The target was the bacterial medium/long-chain acyl-CoA thioesterase YigI.

Target sequence: MRQQEPGHKSQTDIDTRLEIVREVHGRLPFNQFLGLKVEHLRTDSAAYSFSMKDVLLGNSTRRMLHGGVISAVLDAIGGIAATASAMERLHDADREEIVRRIARMGTIDMRVDYLRPGSGERFLATATMLRTGSKVAVARMELKNEEGLLIAVGMGAFLIG

Starting nanobody, numbered sequentially along its chain: QVQLQESGGGLVQAGGSLRLSCTVSGRISSSDSLGWFRQAAGKGREFVAAMRWSDGKAYHTDSVKGRFTISKDSAKNTMYLQMNSLKPEDTAVYYCAHLSFLALRTGEYYVDNWGQGTQVTVSS

All structures and changes in binding described here were predicted, not measured.

Trial 1 changed the binder's serine 100 to aspartate and tyrosine 110 to arginine, and predicted affinity fell far below that of the starting design, which remained the reference. Both lay in CDR3, where Ser100 had hydrogen-bonded to target Glu39 and Arg122, and Tyr110 had packed against target Glu39 and Leu124 while bonding to His40. The variant had no reliable pose, though an aspartate beside Glu39 may have been repelled.

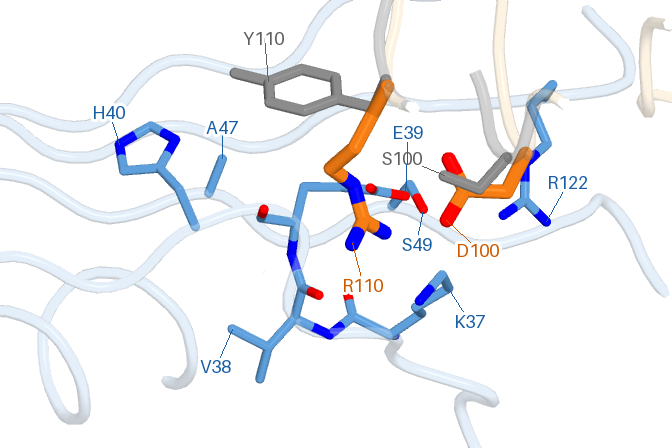
Serine 100 to aspartate and tyrosine 110 to arginine, overlaid on the reference pose near target Glu39 and His40, with old side chains gray, new ones orange and target residues blue. Dashes in these pictures mark polar contacts in a single prediction; the description keeps to bonds found in a majority of the models.

Trial 2 combined arginine 52 to lysine, arginine 105 to threonine and aspartate 112 to threonine, and came out far behind in the prediction. Binder Arg52, in CDR2, had formed salt bridges with target Glu146 and Glu147, as had binder Asp112 with target Lys37. Disturbing these pairs was a plausible cause, but the variant could not be placed with confidence.

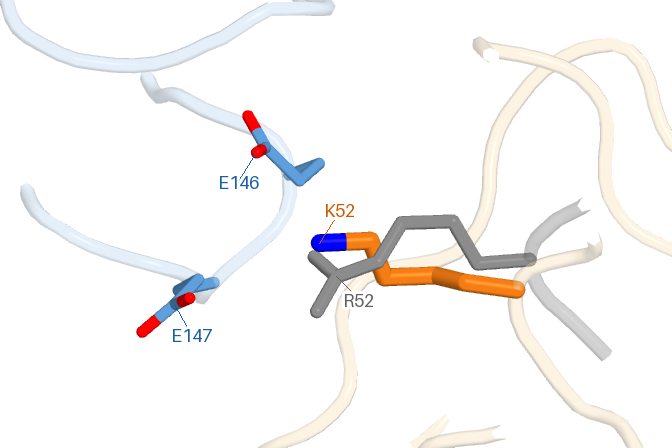
Arginine 52 to lysine, beside target Glu146 and Glu147.

In trial 3, leucine 102 to tyrosine, alanine 103 to glutamate and tyrosine 110 to phenylalanine together underperformed in silico. Binder Leu102 and Ala103 had only grazed target Glu146. The substitutions put an acid near that glutamate and removed the hydroxyl at 110, but no dependable pose showed which mattered.

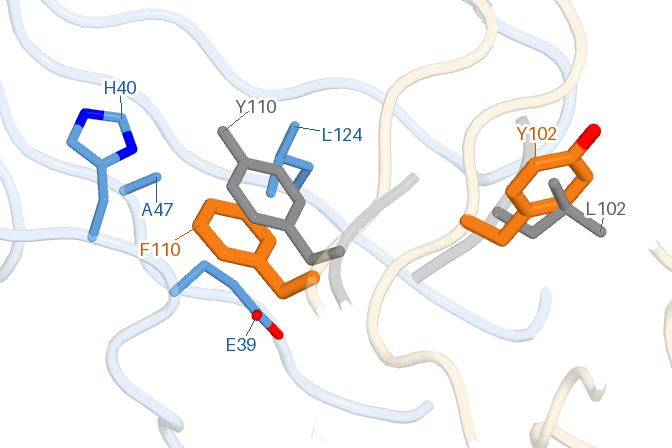
Tyrosine 110 to phenylalanine and leucine 102 to tyrosine, overlaid on the reference pose with target His40 and Leu124.

Trial 4, aspartate 32 to tyrosine, raised predicted affinity and became the reference. The CDR1 aspartate had made no steady contact, whereas the tyrosine packed against target Arg122 and hydrogen-bonded to it. An aromatic ring offers arginine a broad surface, and this gain apparently outweighed a lost salt bridge between binder Glu108 and target Lys144.

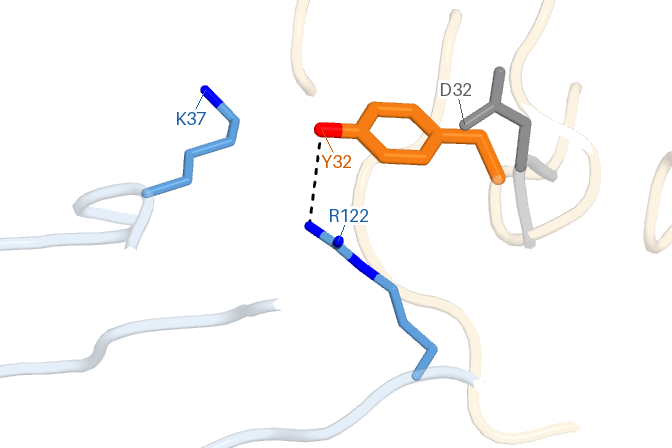
Aspartate 32 to tyrosine, with target Lys37 and Arg122.

Trial 5 paired phenylalanine 101 to threonine with tyrosine 110 to lysine and was expected to hurt binding greatly. Binder Phe101 had rested against target Arg122, Phe123, Leu124, Asn145 and Glu146. No trustworthy pose emerged, possibly because both rings covering Leu124 were gone.

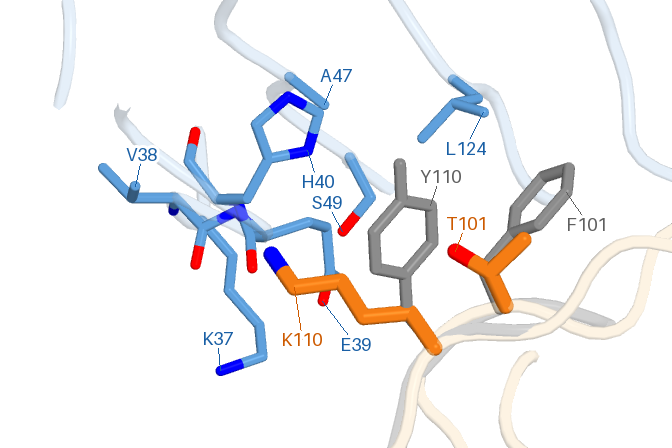
Phenylalanine 101 to threonine and tyrosine 110 to lysine, overlaid on the reference pose near target Glu39 and Leu124.

Trial 6 changed serine 31 to glycine, phenylalanine 101 to methionine and alanine 103 to isoleucine; it came out ahead in the prediction, and all three were kept. Binder Gly31 gave up a hydrogen bond to target Ser51, while the flexible Met101 preserved most of the ring's contacts. Binder Ile103 added nonpolar packing against target Leu124, and binder Lys57 gained a salt bridge to target Glu147. No single substitution could be credited.

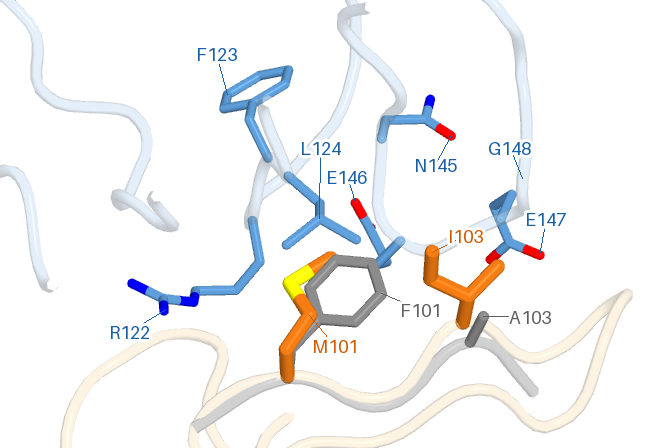
Phenylalanine 101 to methionine and alanine 103 to isoleucine, with target Arg122, Leu124 and Glu146.

Trial 7 returned glycine 31 to serine and methionine 101 to phenylalanine, added tyrosine 110 to phenylalanine, and strongly underperformed in silico. Both rings packed against the target, but Phe110 lacked the hydrogen bond to target His40. Binder Ser31 found no steady partner, and binder Lys57 lost its salt bridge. The missing hydroxyl could not be separated from the two reversions.

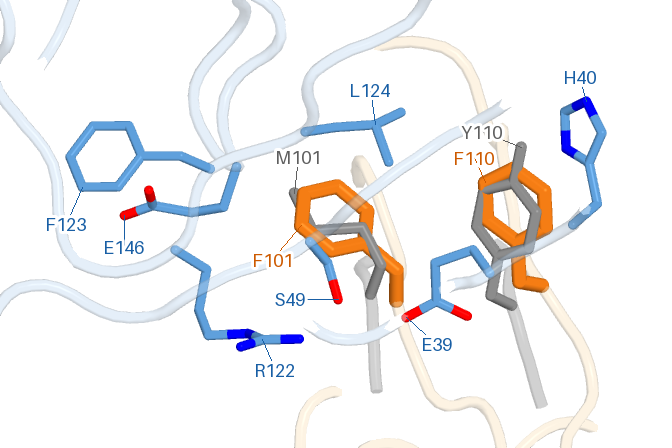
Methionine 101 to phenylalanine and tyrosine 110 to phenylalanine, with target His40, Arg122 and Leu124.

With arginine 52 to tyrosine, isoleucine 103 to serine and arginine 105 to threonine, trial 8 had much lower predicted affinity. The binder lost the salt bridges from positions 52 and 57, the packing of Ile103, and the backbone hydrogen bond from its Leu104 to target Glu146. Ser103 bonded to the Glu146 backbone and Thr105 lay against target Glu147, but these neutral residues seemed a poor exchange beside an acidic loop.

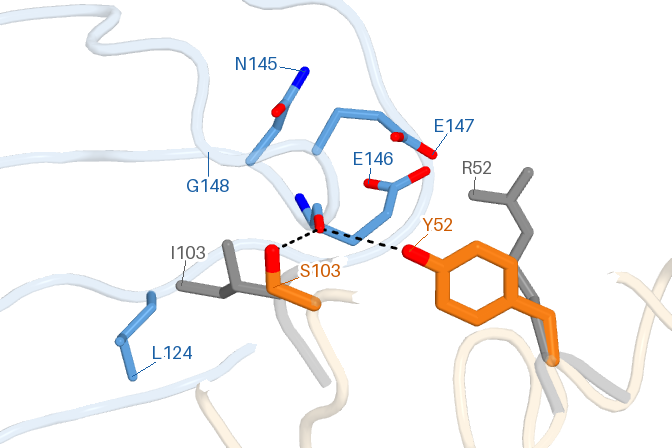
Isoleucine 103 to serine and arginine 52 to tyrosine, with target Leu124, Glu146 and Glu147.

Trial 9 introduced tyrosine 32 to phenylalanine, serine 100 to proline and tyrosine 110 to glutamate, and finished far behind in the prediction. Its pose was uncertain. Proline removed the hydroxyl available to target Glu39, and glutamate at 110 may have been repelled by that same residue.

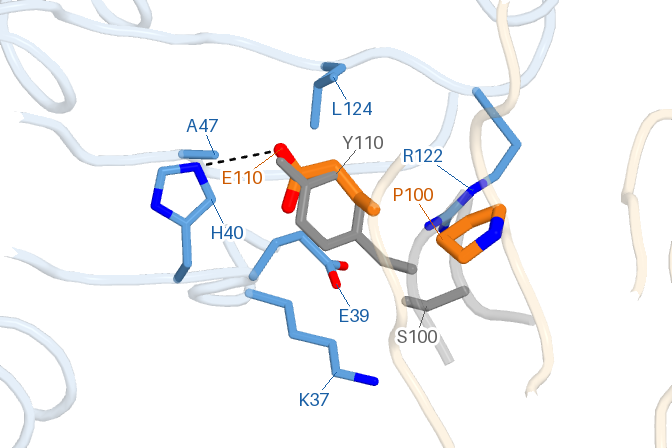
Tyrosine 110 to glutamate and serine 100 to proline, with target Lys37, Glu39 and His40.

In trial 10, tyrosine 32 to glutamine, arginine 105 to phenylalanine and aspartate 112 to serine sharply lowered predicted affinity. Gln32 only brushed target Arg122, Phe105 scarcely reached target Glu147, and Ser112 lost the salt bridge to target Lys37. The binder thus gave up packing and a charge pair with no evident compensation.

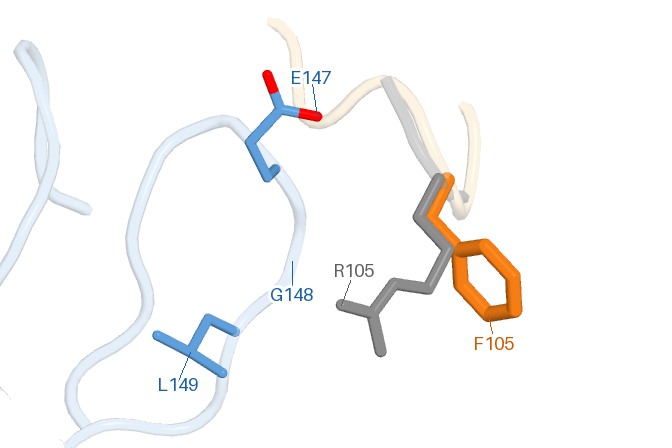
Arginine 105 to phenylalanine, near target Glu147 and Gly148.

Trial 11 changed serine 54 to histidine, methionine 101 to tryptophan and aspartate 112 to tryptophan, and underperformed badly in silico. Binder Ser54 had hydrogen-bonded to target Glu121, and binder Met101 had fitted against several target residues. The larger replacements may have crowded the interface, although no reliable pose was available to check this.

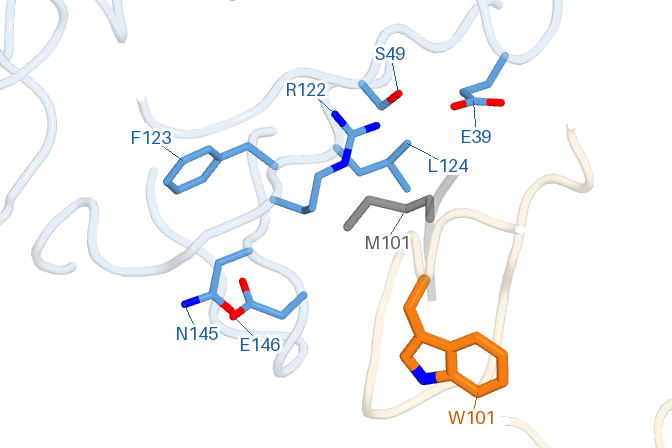
Methionine 101 to tryptophan, overlaid on the reference pose near target Arg122, Phe123 and Leu124.

Trial 12, leucine 104 to phenylalanine with aspartate 112 to asparagine, outperformed the reference in silico and replaced it. Phe104 kept the backbone hydrogen bond to target Glu146 and added packing against that residue, while binder Tyr32 regained a hydrogen bond to target Arg122. Asn112 made only glancing contact with target Lys37, so that salt bridge appeared dispensable in this combination.

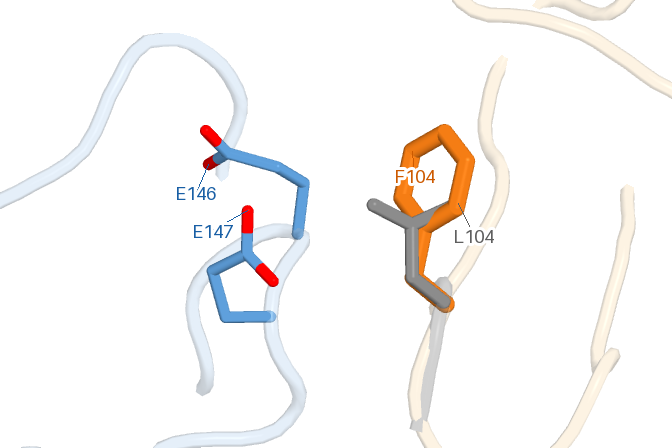
Leucine 104 to phenylalanine, beside target Glu146 and Glu147.

Arginine 105 to tyrosine and tyrosine 110 to isoleucine, in trial 13, were expected to hurt binding severely. In the reference, binder Arg105 hydrogen-bonded to the backbone of target Gly148. The variant's placement was unresolved, but an isoleucine side chain could not have supplied the tyrosine's bond to target His40.

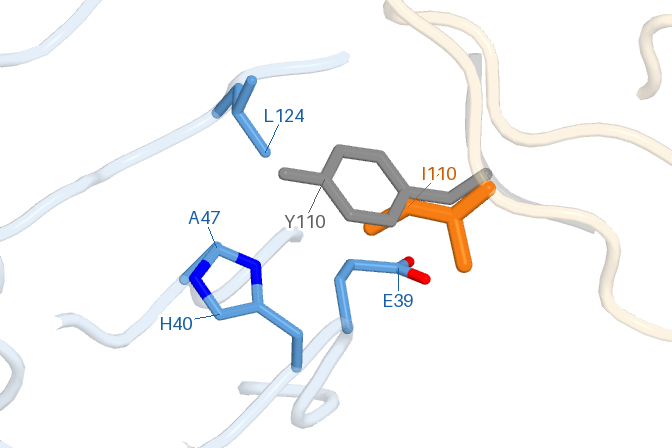
Tyrosine 110 to isoleucine, overlaid on the reference pose near target Glu39, His40 and Leu124.

Trial 14 combined tyrosine 32 to threonine with phenylalanine 104 to lysine, and predicted affinity was far lower. Thr32 still touched target Arg122 but made no hydrogen bond, and Lys104 kept the backbone bond to target Glu146 without the packing. A new backbone hydrogen bond between binder Ser30 and target Ser51 apparently did not make up for losing the two rings.

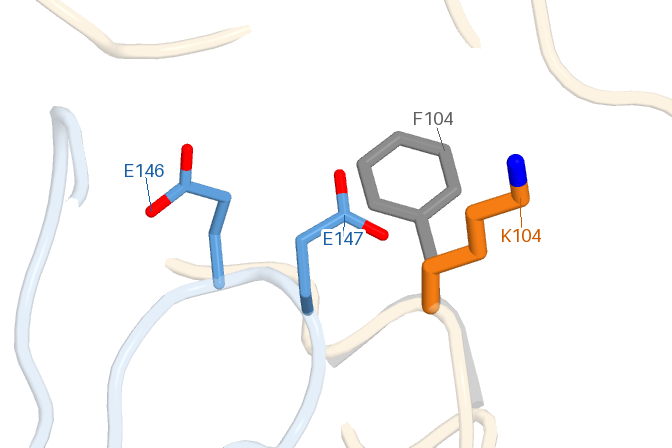
Phenylalanine 104 to lysine, beside target Glu146 and Glu147.

Trial 15 changed tyrosine 32 to aspartate, phenylalanine 104 to leucine and tyrosine 110 to leucine, and fell far behind in the prediction. These rings had covered target Arg122, Glu146 and the patch around His40, respectively. With all three removed and no credible pose, the loss could not be apportioned.

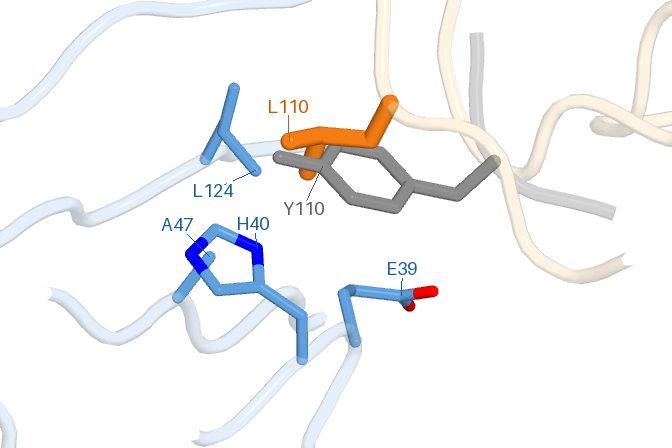
Tyrosine 110 to leucine, with target Glu39, His40 and Leu124.

Glycine 31 to histidine, the only substitution in trial 16, lowered predicted affinity. The glycine's backbone hydrogen bond to target Glu121 gave way to packing against Glu121 and Arg122. Elsewhere, binder Tyr32 lost its bond to target Arg122, binder Arg52 its bridge to target Glu147, and binder Ile103 its contact with target Leu124. The added bulk may have shifted the binder.

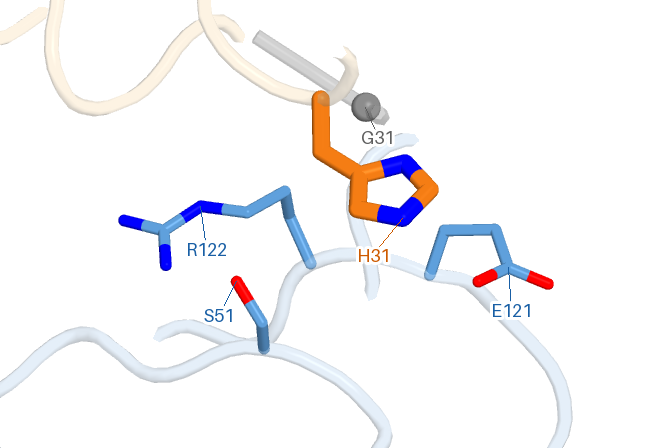
Glycine 31 to histidine, with target Ser51, Glu121 and Arg122.

Trial 17 brought together tyrosine 32 to glutamine, isoleucine 103 to valine and tyrosine 110 to leucine, and underperformed by a wide margin in silico. No pose was convincing. The smaller side chains may have covered target Arg122 and Leu124 less well, and leucine offered no hydroxyl to target His40.

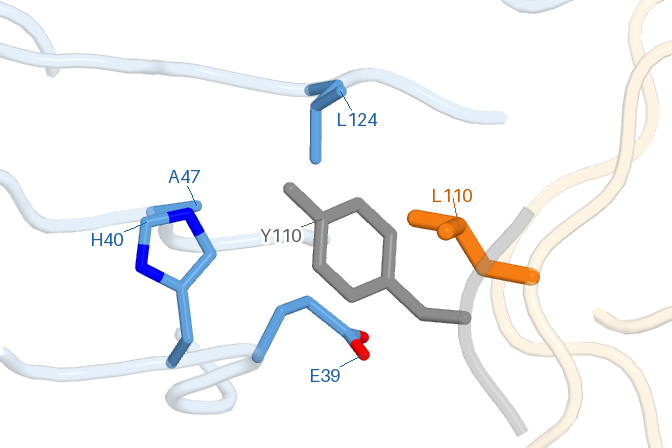
Tyrosine 110 to leucine, near target Glu39, His40, Ala47 and Leu124.

Trial 18, arginine 52 to histidine alone, came out far behind in the prediction. His52 packed against target Glu146 but formed neither salt bridge, and binder Tyr110 lost its packing against target His40. Histidine, shorter and mostly uncharged, probably could not engage the two glutamates as arginine had.

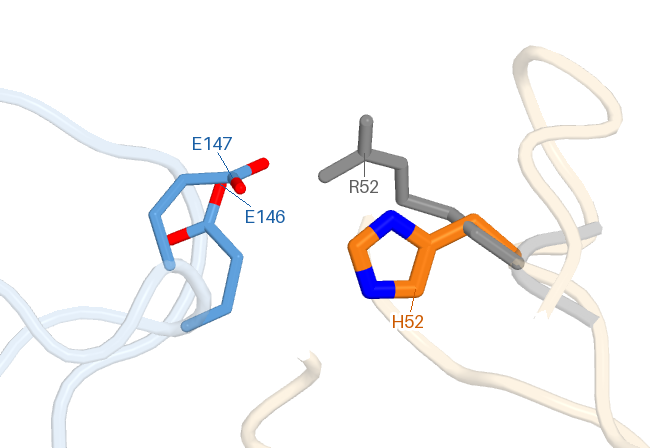
Arginine 52 to histidine, beside target Glu146 and Glu147.

The best design was that of trial 12, with predicted affinity far above the start. It carried serine 31 to glycine, aspartate 32 to tyrosine, phenylalanine 101 to methionine, alanine 103 to isoleucine, leucine 104 to phenylalanine and aspartate 112 to asparagine, and its interface was modelled with confidence.

Final sequence: QVQLQESGGGLVQAGGSLRLSCTVSGRISSGYSLGWFRQAAGKGREFVAAMRWSDGKAYHTDSVKGRFTISKDSAKNTMYLQMNSLKPEDTAVYYCAHLSMLIFRTGEYYVNNWGQGTQVTVSS

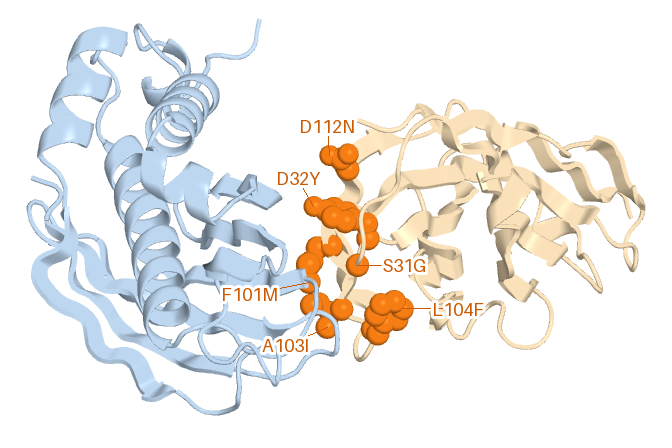
The final complex, with the target pale blue, the binder pale orange and side chains that differ from the start as orange spheres.

Overall, the predictions favored a binder that met the target's Glu146 and Glu147 with positive charge and covered its Arg122 and Leu124 with aromatic or nonpolar side chains. Single substitutions gave the clearest support for arginine at binder position 52, tyrosine at 32 and a small residue at 31. Combined substitutions pointed to Met101, Ile103 and Phe104 for packing, Ser100 opposite target Glu39, and Tyr110 for both its ring and its bond to target His40. Every variant lacking Tyr110 fell behind, although that residue was never changed alone. The predictions argued against bulk at 31 and replacement of Arg52 and, less directly, against acids facing the target's glutamates or small polar residues at the packing positions.